Target, a VRR-NUC domain protein from Bacillota: MVEQEKKVEKAMVRMLWNLGCESYKFVSPNCRGVPDRLFITEEGKVFFAELKTIKGRLSSLQENQIKKLKALKQEVYVIYGMEGVRKFVEDFQNNRLSGTEYR

Starting binder, a 78-residue minibinder: DEERRELELARELLASPSPESREEAQAFSREFRRRQREAGEEDGEISPGAAVLITYAQLPPTAETARELAEFLDGVLQ

A model of the two together, with the target as the first chain:
Amino acid sequence: MVEQEKKVEKAMVRMLWNLGCESYKFVSPNCRGVPDRLFITEEGKVFFAELKTIKGRLSSLQENQIKKLKALKQEVYVIYGMEGVRKFVEDFQNNRLSGTEYR
Amino acid sequence: DEERRELELARELLASPSPESREEAQAFSREFRRRQREAGEEDGEISPGAAVLITYAQLPPTAETARELAEFLDGVLQ
């Protein structure tokens, strides 16, 4: 259900906003496979995030774009469901973000 | 319109990677963030061109960086 993914996305935006992060949604009718969002921390550091429901999957196009961003040494995360959001935010607050997926 | 100008600027700066083009990307990034914060919205919007400019602003202004960012931009905008 599309609304569940939007709920996950909104929760992450709100929680990170309260921690000083700017959130930007990618917009463009021609944009393909880019992560859902770019975040900028209070310190100015950039990371990309794809938000999924707990049952969501990455497309091969999304996987390819994530690989390209990681080759550029960018931080890219894929976050599944509300539990994924809570785990991500906890690791963010404690400066222990690692890996790519948060479930 | 604005997205088109952002794309054009990104491609222009990546075509001639230099400390000067990086400084232009840094100026874009500062203005982009300032405008978003002044709008007061907790949730903003970003084009691929703007994202590339903000990313380039934080990377070494080398031909390799420019090539990789251009490839990413082209792949996103197929």
């Amino acid at each position: 259900m599309v609304e569940q993914e939007k709920k996950v996305e909104k929760a992450m935006v709100r929680m990170l906003w309260n921690l000083g992060c700017e959130s930007y949604k990618f917009v463009s009718p021609n944009c393909r496979g880019v992560p859902d969002r770019l975040f900028i921390t209070e310190e100015g550091k950039v990371f990309f995030a794809e938000l999924k429901t707990i049952k969501g999957r990455l497309s091969s196009l999304q996987e390819n774009q994530i690989k390209k961003l990681k080759a550029l040494k960018q931080e890219v995360y894929v976050i599944y469901g509300m539990e994924g959001v809570r785990k991500f935010v906890e690791d963010f607050q404690n400066n222990r973000l690692s890996g790519t997926e948060y479930r | 319109d604005e997205e088109r100008r952002e794309l054009e600027l990104a491609r222009e700066l990546l075509a001639s990677p230099s400390p000067e083009s990086r400084e232009e990307a840094q100026a874009f990034s500062r203005e982009f963030r300032r405008r978003q914060r002044e709008a007061g919205e907790e949730d903003g919007e970003i084009s691929p061109g703007a994202a590339v400019l903000i990313t380039y602003a934080q990377l070494p202004p080398t031909a390799e960086t420019a090539r990789e960012l251009a490839e990413f931009l082209d792949g996103v905008l197929q």

VRR-NUC domains belong to a family of nuclease folds. The site combined target strand Glu22 to Phe26 with nearby helices and loops. Binder strand 1 extended the target's sheet through backbone hydrogen bonds: Gly44 with target Ser23 and Lys25, Ile46 with target Lys25 and Val27. Binder helix 2 set Phe32 and Gln36 against target Tyr24, and Arg33 and Arg37 beside target Glu22. Helix 3 covered target Phe26, Ile40 and Gln74, while helix 4 met target Leu69 and Leu72. Structures and outcomes alike were computed: each verdict is a prediction model's view of the interface, not a laboratory measurement.

## Variant 1: positions 36, 41 and 59

The substitutions were glutamine 36 to leucine, glutamate 41 to isoleucine and leucine 59 to isoleucine. In the incumbent, here the starting design, Gln36 lay against target Tyr24, Leu59 grazed target Leu72 and Gln74, and Glu41 had no steady partner. For this binder, the trio was predicted to hinder binding severely, and the incumbent stood. The model settled on no reliable placement, so no contacts explain the result or separate the three changes.

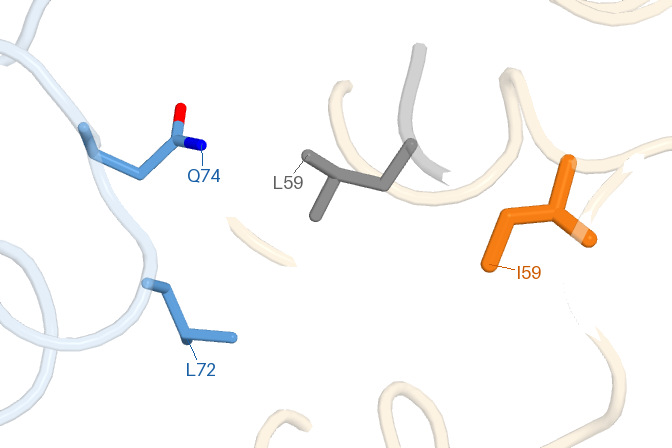
Leucine 59 to isoleucine near target Leu72 and Gln74, with the variant laid onto the earlier pose; old side chain gray, new one orange, target residues blue. Here and below, any dashes link polar atoms that lie close in one sampled model; the text counts only contacts that most of the models share.

## Variant 2: positions 5, 42, 76 and 77

This variant combined arginine 5 to glutamate, glutamate 42 to proline, valine 76 to leucine and leucine 77 to glutamate. Arg5 touched nothing steadily; Glu42 rested on target Trp17; Val76 met target Cys31 and shared a backbone hydrogen bond with target Arg32; Leu77 brushed target Ser28 and Asn30. Carrying all four, the binder was probably no different from the incumbent, which was kept. Pro42 still covered Trp17, and Leu76 moved to target Val34. Retained nonpolar contact may have offset the lost backbone bond.

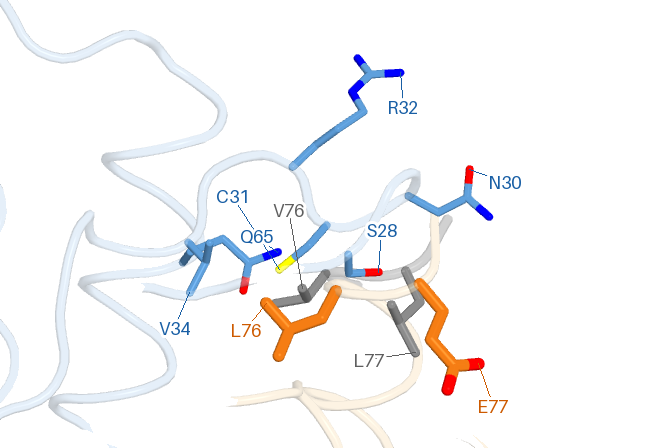
Valine 76 to leucine and leucine 77 to glutamate, with target Ser28, Asn30, Cys31, Arg32, Val34 and Gln65.

## Variant 3: position 33

The single substitution was arginine 33 to lysine. On helix 2, Arg33 lay against target Glu22 and Ile40 and formed a salt bridge with Glu22. For binding to the target, the change was predicted to be strongly detrimental, and arginine stayed. Lys33 kept Ile40 but lost Glu22. Both side chains are positive, so charge alone was evidently not enough; the lost acid contact is the likely cause.

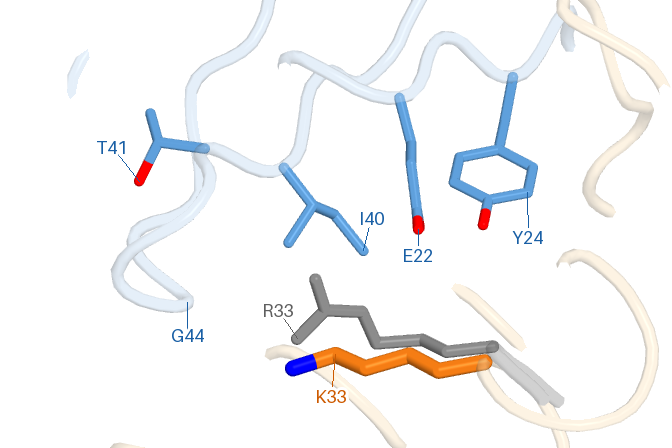
Arginine 33 to lysine, with target Glu22, Tyr24, Ile40, Thr41 and Gly44.

## Variant 4: positions 3, 43, 45 and 51

Glutamate 3 became tryptophan, aspartate 43 valine, glutamate 45 histidine and alanine 51 aspartate. Glu3 had brushed target Val27; Asp43 touched target Val13 and formed a salt bridge with target Arg37; Glu45 lay on Val27, and Ala51 on target Phe26. In terms of binding the target, the set presumably made the binder far inferior to the incumbent, which remained. No reliable placement emerged. Valine cannot replace aspartate's charge opposite Arg37, a plausible contribution, but the four effects cannot be divided.

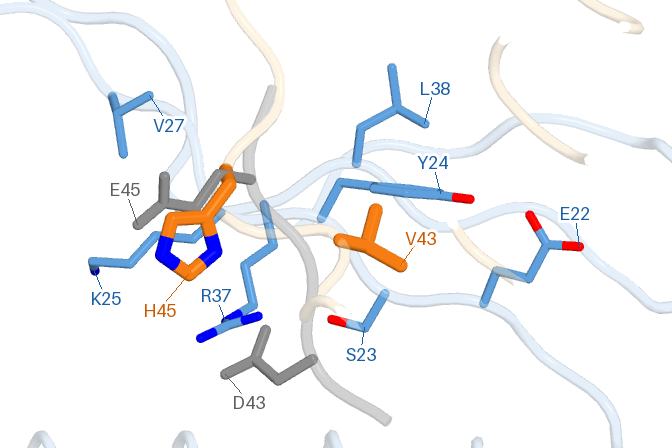
Glutamate 45 to histidine and aspartate 43 to valine, laid onto the earlier pose, with target Glu22, Ser23, Tyr24, Lys25, Val27, Arg37 and Leu38.

## Variant 5: position 47

The substitution was serine 47 to valine, in the loop after strand 1. Ser47 made only light contact with target Phe26 and Val27. Following this change, the binder was predicted to bind the target about as tightly as the incumbent, and serine was retained. Val47 still brushed Val27. With so little contact before or after, a small effect is unsurprising.

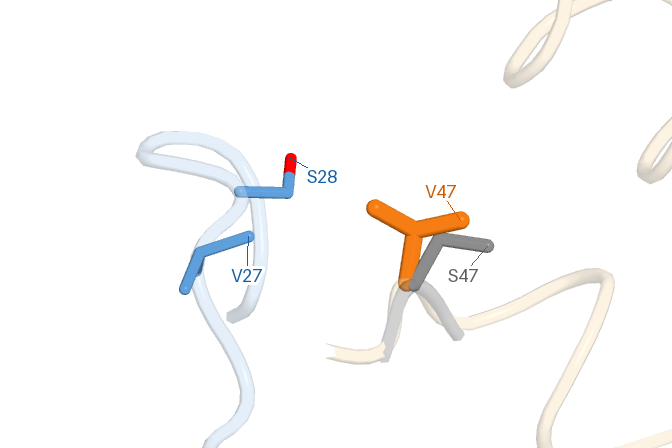
Serine 47 to valine, with target Val27 and Ser28.

## Variant 6: position 77

Here the substitution was leucine 77 to arginine, near the end of helix 4. Leu77 brushed target Ser28 and Asn30. With it made, recognition of the target was predicted to improve, and Arg77 was carried forward. The arginine itself only skimmed Asn30, while binder Phe72 gained contact with target Gln65. The local contacts do not clearly explain the gain.

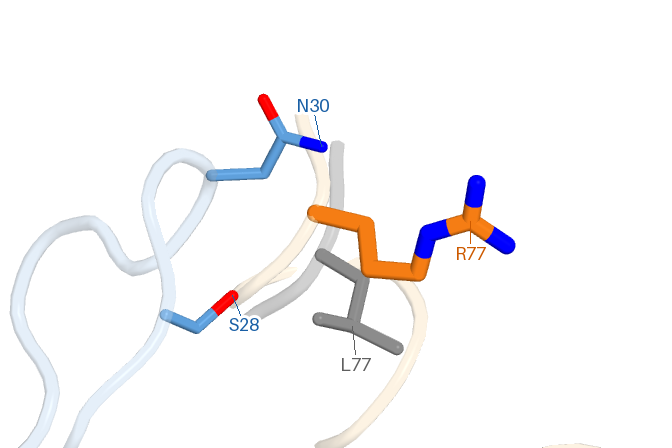
Leucine 77 to arginine, with target Ser28 and Asn30.

## Variant 7: position 58

Glutamine 58 was changed to arginine. On helix 3, Gln58 hydrogen-bonded to the backbone of target Gly44 and lay against target Val46. For this binder, the substitution was predicted to hinder binding badly, so glutamine stayed. Arg58 kept the Gly44 bond but rested on Gly44 and Lys45 instead of Val46, and Phe72 lost Gln65. Placing a positive side chain beside Lys45 may have been unfavorable.

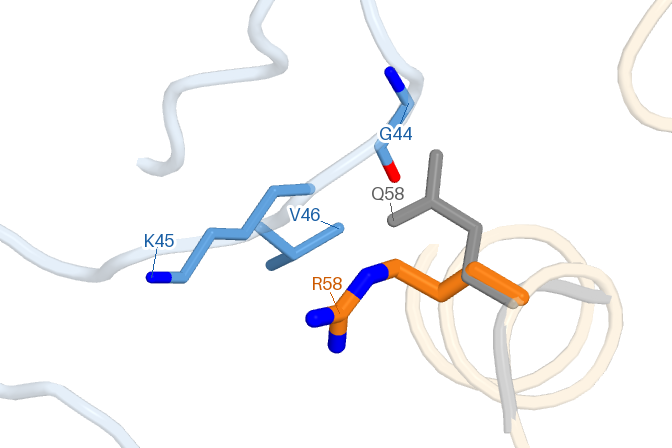
Glutamine 58 to arginine, the old binder laid onto the new pose, with target Gly44, Lys45 and Val46.

## Variant 8: position 71

The substitution was glutamate 71 to aspartate. Glu71, on helix 4, made slight contact with target Lys68. Carrying aspartate, the binder was probably much the same as the incumbent, which was left unchanged. Asp71 formed a salt bridge with Lys68, and the backbone of Gly75 bonded to Gln65. Both acids carry the same negative charge, which may be why little changed overall.

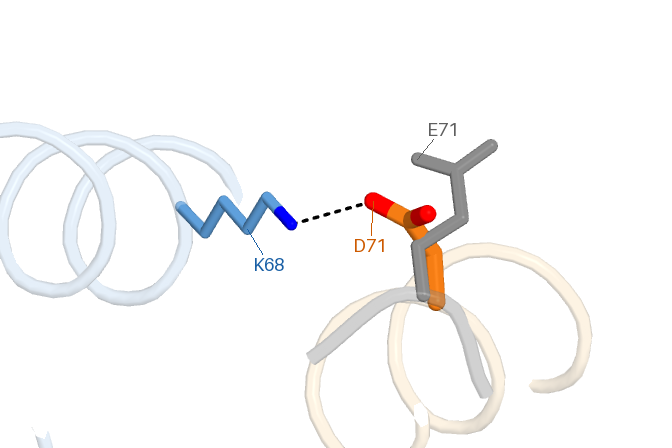
Glutamate 71 to aspartate, with target Lys68.

## Variant 9: positions 36, 55 and 58

Three substitutions came together: glutamine 36 to asparagine, threonine 55 to valine and glutamine 58 to arginine. Gln36 lay on target Tyr24, Thr55 on target Gln74; Gln58 bonded to the Gly44 backbone and touched Val46. For binding to the target, the combination was predicted to be beneficial, and all three were carried forward. Asn36 added a hydrogen bond to Tyr24, Val55 reached target Phe48, and Arg58 now kept Val46. Valine's nonpolar surface probably suited Phe48, but the gain belongs to the set.

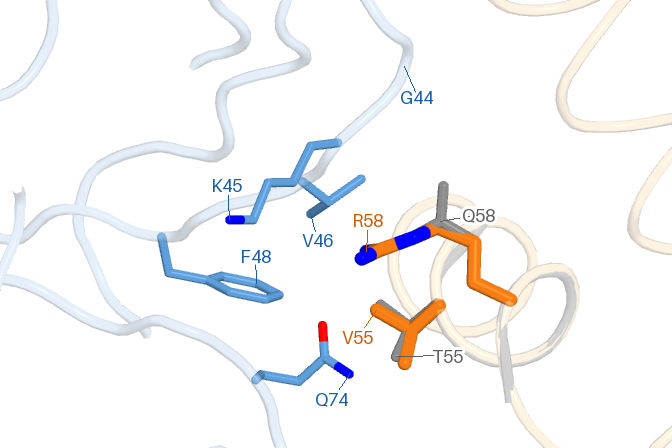
Glutamine 58 to arginine and threonine 55 to valine, with target Gly44, Lys45, Val46, Phe48 and Gln74.

## Variant 10: position 32

The substitution was phenylalanine 32 to glutamine. Phe32 sat against target Tyr24 from helix 2. In terms of binding the target, glutamine presumably made the binder far inferior to the incumbent, and phenylalanine stayed. Gln32 still touched Tyr24, so contact alone was insufficient; the loss of a nonpolar aromatic ring is the likely reason.

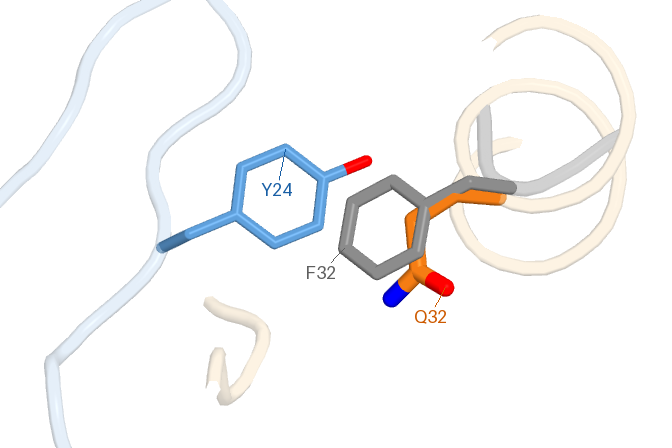
Phenylalanine 32 to glutamine, with target Tyr24.

## Variant 11: positions 36, 37, 58 and 68

Asparagine 36 became aspartate, arginine 37 isoleucine, arginine 58 valine and glutamate 68 valine. Asn36 bonded to Tyr24, Arg37 formed a salt bridge with Glu22, Arg58 lay on Val46, and Glu68 met target Leu72. Following these changes, the binder was predicted to bind the target much less tightly, and none was kept. Asp36 and Val68 held their contacts, but Ile37 merely skimmed Glu22 and Val58 had no steady partner. Losing the charge opposite Glu22 probably contributed.

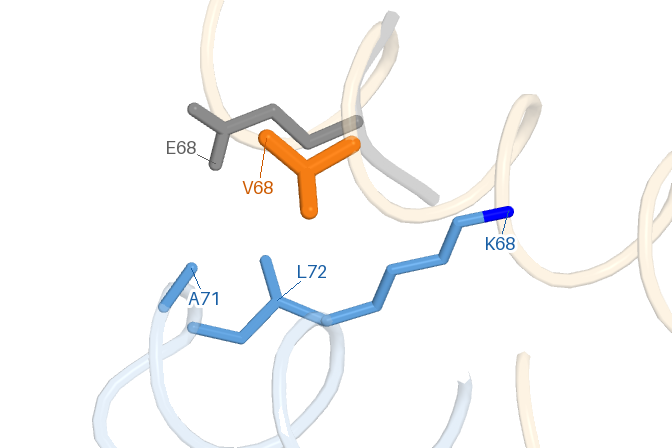
Glutamate 68 to valine, with target Lys68, Ala71 and Leu72.

## Variant 12: positions 41, 42, 45 and 46

The substitutions were glutamate 41 to glutamine, glutamate 42 to leucine, glutamate 45 to aspartate and isoleucine 46 to valine. Glu41 brushed Trp17; Glu42 touched Trp17 and formed a salt bridge with target Arg14; Glu45 lay on Val27; Ile46 covered Tyr24 and Phe26 while its backbone paired with Lys25 and Val27. With all four made, recognition of the target was predicted to deteriorate sharply, and the incumbent stood. No dependable placement remained. Leucine could not preserve the charge pairing with Arg14, though the individual effects are unresolved.

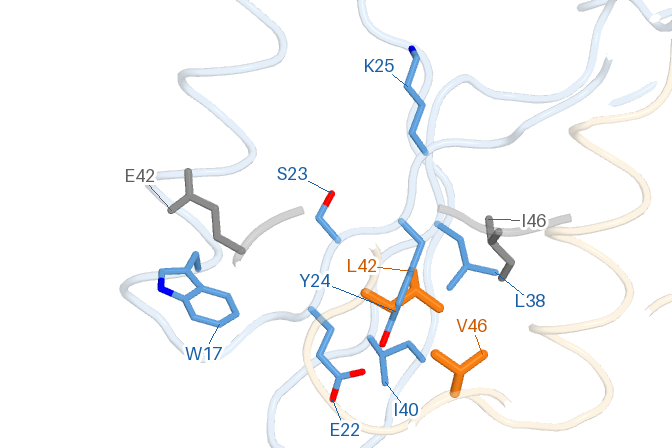
Isoleucine 46 to valine and glutamate 42 to leucine, laid onto the earlier pose, with target Trp17, Glu22, Ser23, Tyr24, Lys25, Leu38 and Ile40.

## Variant 13: positions 37, 51 and 58

Arginine 37 became methionine, alanine 51 leucine and arginine 58 asparagine. Arg37 paired with Glu22, Ala51 lay on Phe26, and Arg58 on Val46. For this binder, the trio was predicted to hinder binding greatly, and it was dropped. Leu51 gained Phe48 and Met37 still touched Glu22, but Asn58 made only faint contact with Gly44 and Val46. Uncharged methionine could not maintain the salt bridge, a likely part of the loss.

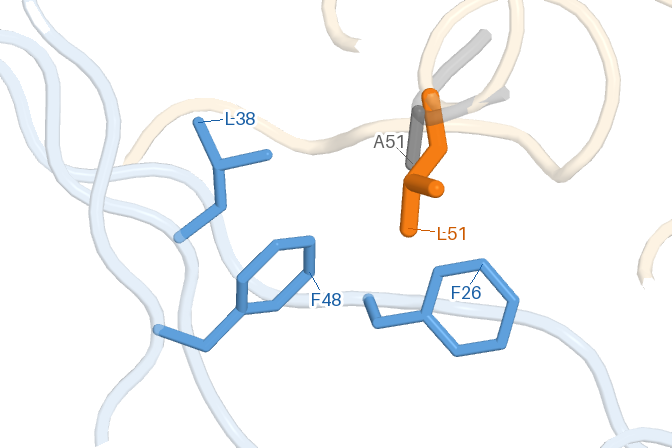
Alanine 51 to leucine, with target Phe26, Leu38 and Phe48.

## Variant 14: positions 32, 41 and 43

This set held phenylalanine 32 to leucine, glutamate 41 to histidine and aspartate 43 to serine. Phe32 lay on Tyr24, Glu41 skimmed Trp17, and Asp43 touched Val13 while pairing with Arg37. Carrying them, the binder was probably weaker than the incumbent, which was retained. Leu32 still met Tyr24, and Ser43 formed a hydrogen bond to Arg37. Replacing a charge pair with a neutral polar contact may have cost affinity, as may losing the aromatic ring.

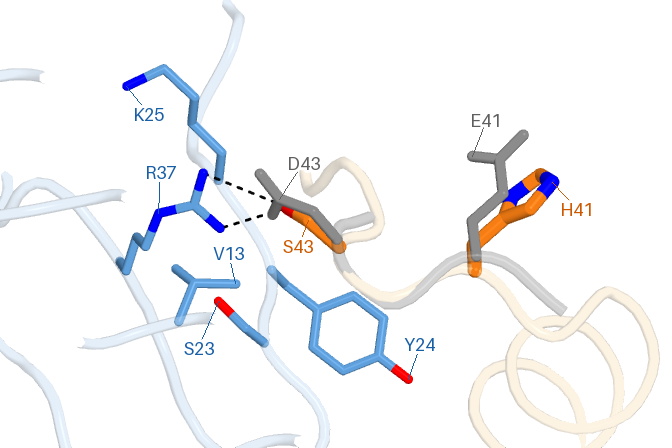
Aspartate 43 to serine and glutamate 41 to histidine, with target Val13, Ser23, Tyr24, Lys25 and Arg37.

## Variant 15: position 72

The substitution was phenylalanine 72 to leucine. Phe72, on helix 4, lay across target Gln65 and Leu69. For binding to the target, leucine was predicted to be detrimental, and phenylalanine stayed. Leu72 rested on Lys68 instead. Its smaller, nonaromatic side chain probably covered the original patch less well.

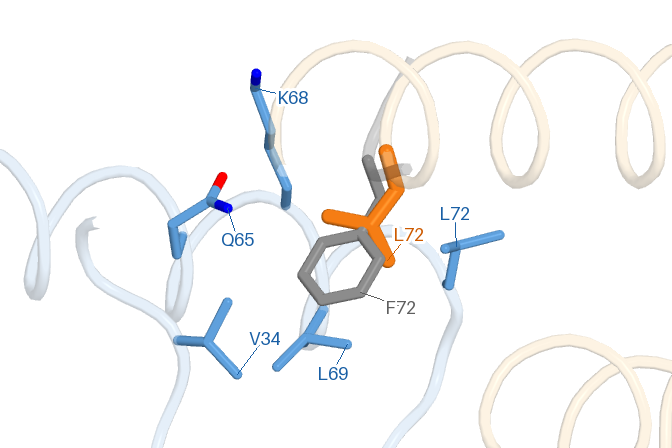
Phenylalanine 72 to leucine, with target Val34, Gln65, Lys68, Leu69 and Leu72.

## Variant 16: positions 47, 68, 76 and 77

Serine 47 became threonine, glutamate 68 glycine, valine 76 alanine and arginine 77 leucine. Ser47 brushed Phe26 and Val27, Glu68 lay on Leu72, Val76 on Cys31, and Arg77 skimmed Asn30. In terms of binding the target, the set presumably made the binder superior to the incumbent, and all four were carried forward, returning position 77 to leucine. Ala76 shared a backbone hydrogen bond with Arg32, and Phe72 reached Val34. Alanine's small size may have helped, but no single change can claim the gain.

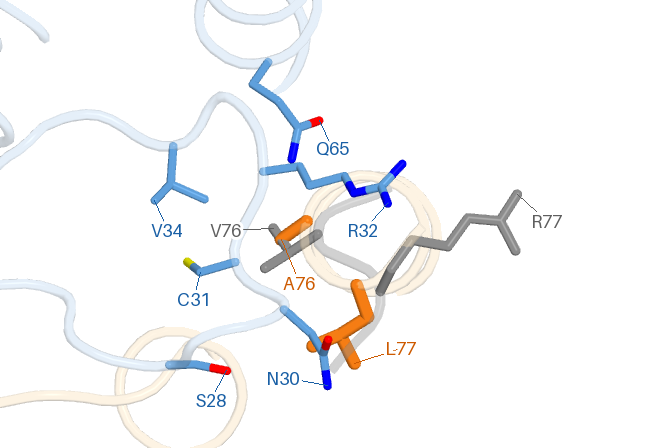
Valine 76 to alanine and arginine 77 to leucine, with target Ser28, Asn30, Cys31, Arg32, Val34 and Gln65.

## Variant 17: positions 36, 42, 55 and 76

The substitutions were asparagine 36 to glutamine, glutamate 42 to aspartate, valine 55 to leucine and alanine 76 to leucine. Asn36 met Tyr24; Glu42 met Trp17 and paired with Arg14; Val55 covered Phe48 and Gln74; Ala76 held its backbone bond with Arg32. Following these changes, the binder was predicted to bind the target far less tightly, and none was kept. The first three positions retained their contacts. Leu76 gained Cys31 and Val34 but lost the backbone bond, while Phe72 lost Val34. Leucine's bulk may have disturbed this edge.

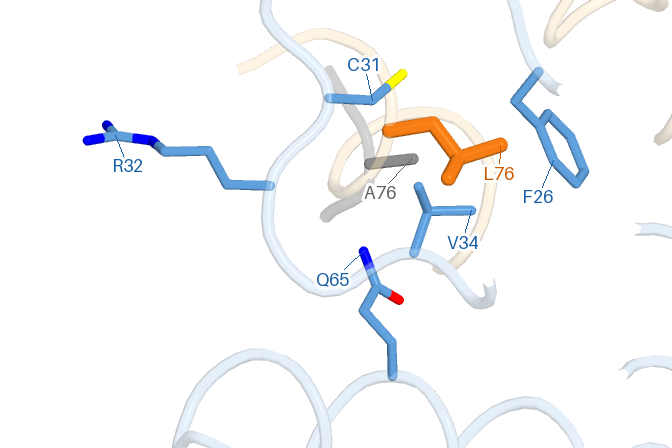
Alanine 76 to leucine, with target Phe26, Cys31, Arg32, Val34 and Gln65.

## Variant 18: positions 42, 44, 58 and 76

Glutamate 42 became glutamine, glycine 44 alanine, arginine 58 lysine and alanine 76 leucine. Glu42 paired with Arg14, Gly44 with the backbones of Ser23 and Lys25, and Ala76 with that of Arg32; Arg58 bonded to Gly44's backbone and touched Val46. With the set made, recognition of the target was predicted to deteriorate markedly, and the incumbent stayed. Backbone pairing survived, as did Lys58's contacts, but Gln42 kept only Trp17. Loss of its negative charge is one likely cost.

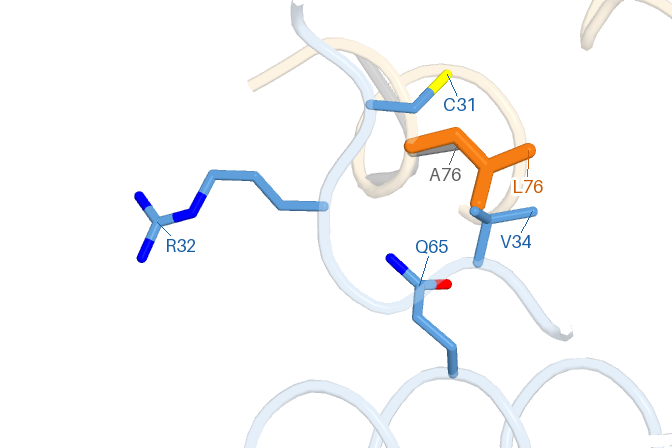
Alanine 76 to leucine, with target Cys31, Arg32, Val34 and Gln65.

## Variant 19: position 76

The substitution was alanine 76 to glutamine. Ala76 shared a backbone hydrogen bond with Arg32. For this binder, glutamine was predicted to hinder binding, and alanine remained. Gln76 lay against Val34, but the Arg32 bond disappeared and Phe72 lost both Val34 and its backbone bond to Gln65. The longer polar side chain probably fitted this partly nonpolar edge poorly.

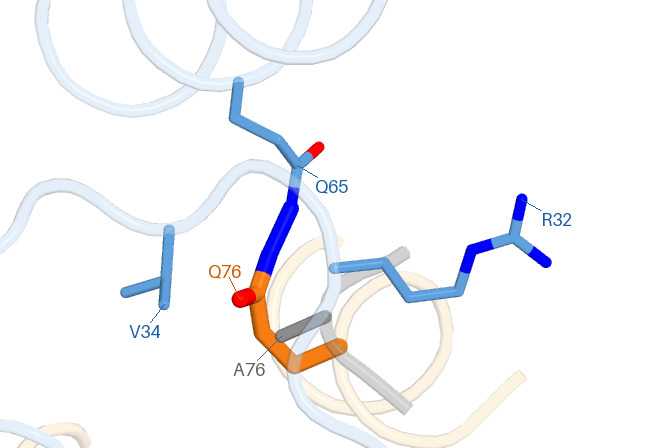
Alanine 76 to glutamine, with target Arg32, Val34 and Gln65.

## The resulting design

The best design overall was the incumbent established by variant 16, predicted to bind far more strongly than the start. It carried Asn36, Thr47, Val55, Arg58, Gly68 and Ala76: DEERRELELARELLASPSPESREEAQAFSREFRRRNREAGEEDGEITPGAAVLIVYARLPPTAETARGLAEFLDGALQ

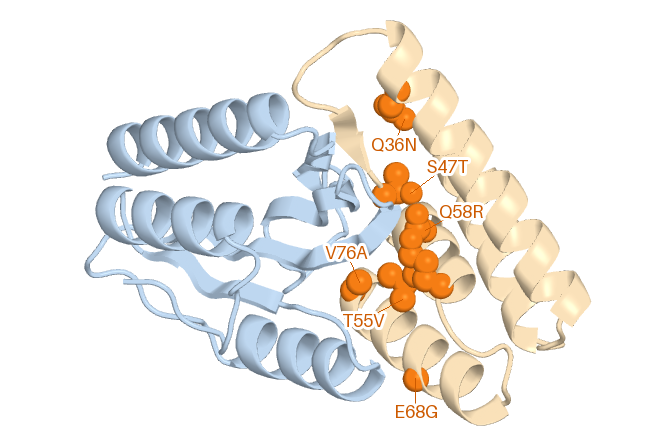
The whole final complex, with the target pale blue, the binder pale orange and side chains that differ from the start shown as orange spheres.

## What this target wants from a binder

The predictions favor an aromatic residue at binder position 32 against target Tyr24, and another at 72 over Gln65 and Leu69. They also favor arginine at 33, where even lysine fell well short beside Glu22. Arginine at 37 and acids at 42 and 43 offer matching charges to target Glu22, Arg14 and Arg37. Support there is less certain because every test came in a group, and proline at 42 was tolerated in one.

Strand 1 should keep its backbone pairing, with Ile46 covering the nonpolar patch. Valine at 55 suits Phe48, though its benefit was never isolated. Position 76 favors small alanine over glutamine; leucine's record was mixed across groups. Arginine at 58 depended on context, failing alone but succeeding in company. Positions 47 and 71 tolerated the single changes tried.

The main things to avoid are polar replacements for the aromatic anchors, loss of charge partners, and extra bulk at 76 that could disturb the helix 4 edge. Contact alone was no guarantee of a better prediction, and whether any of these designs truly binds remains unknown.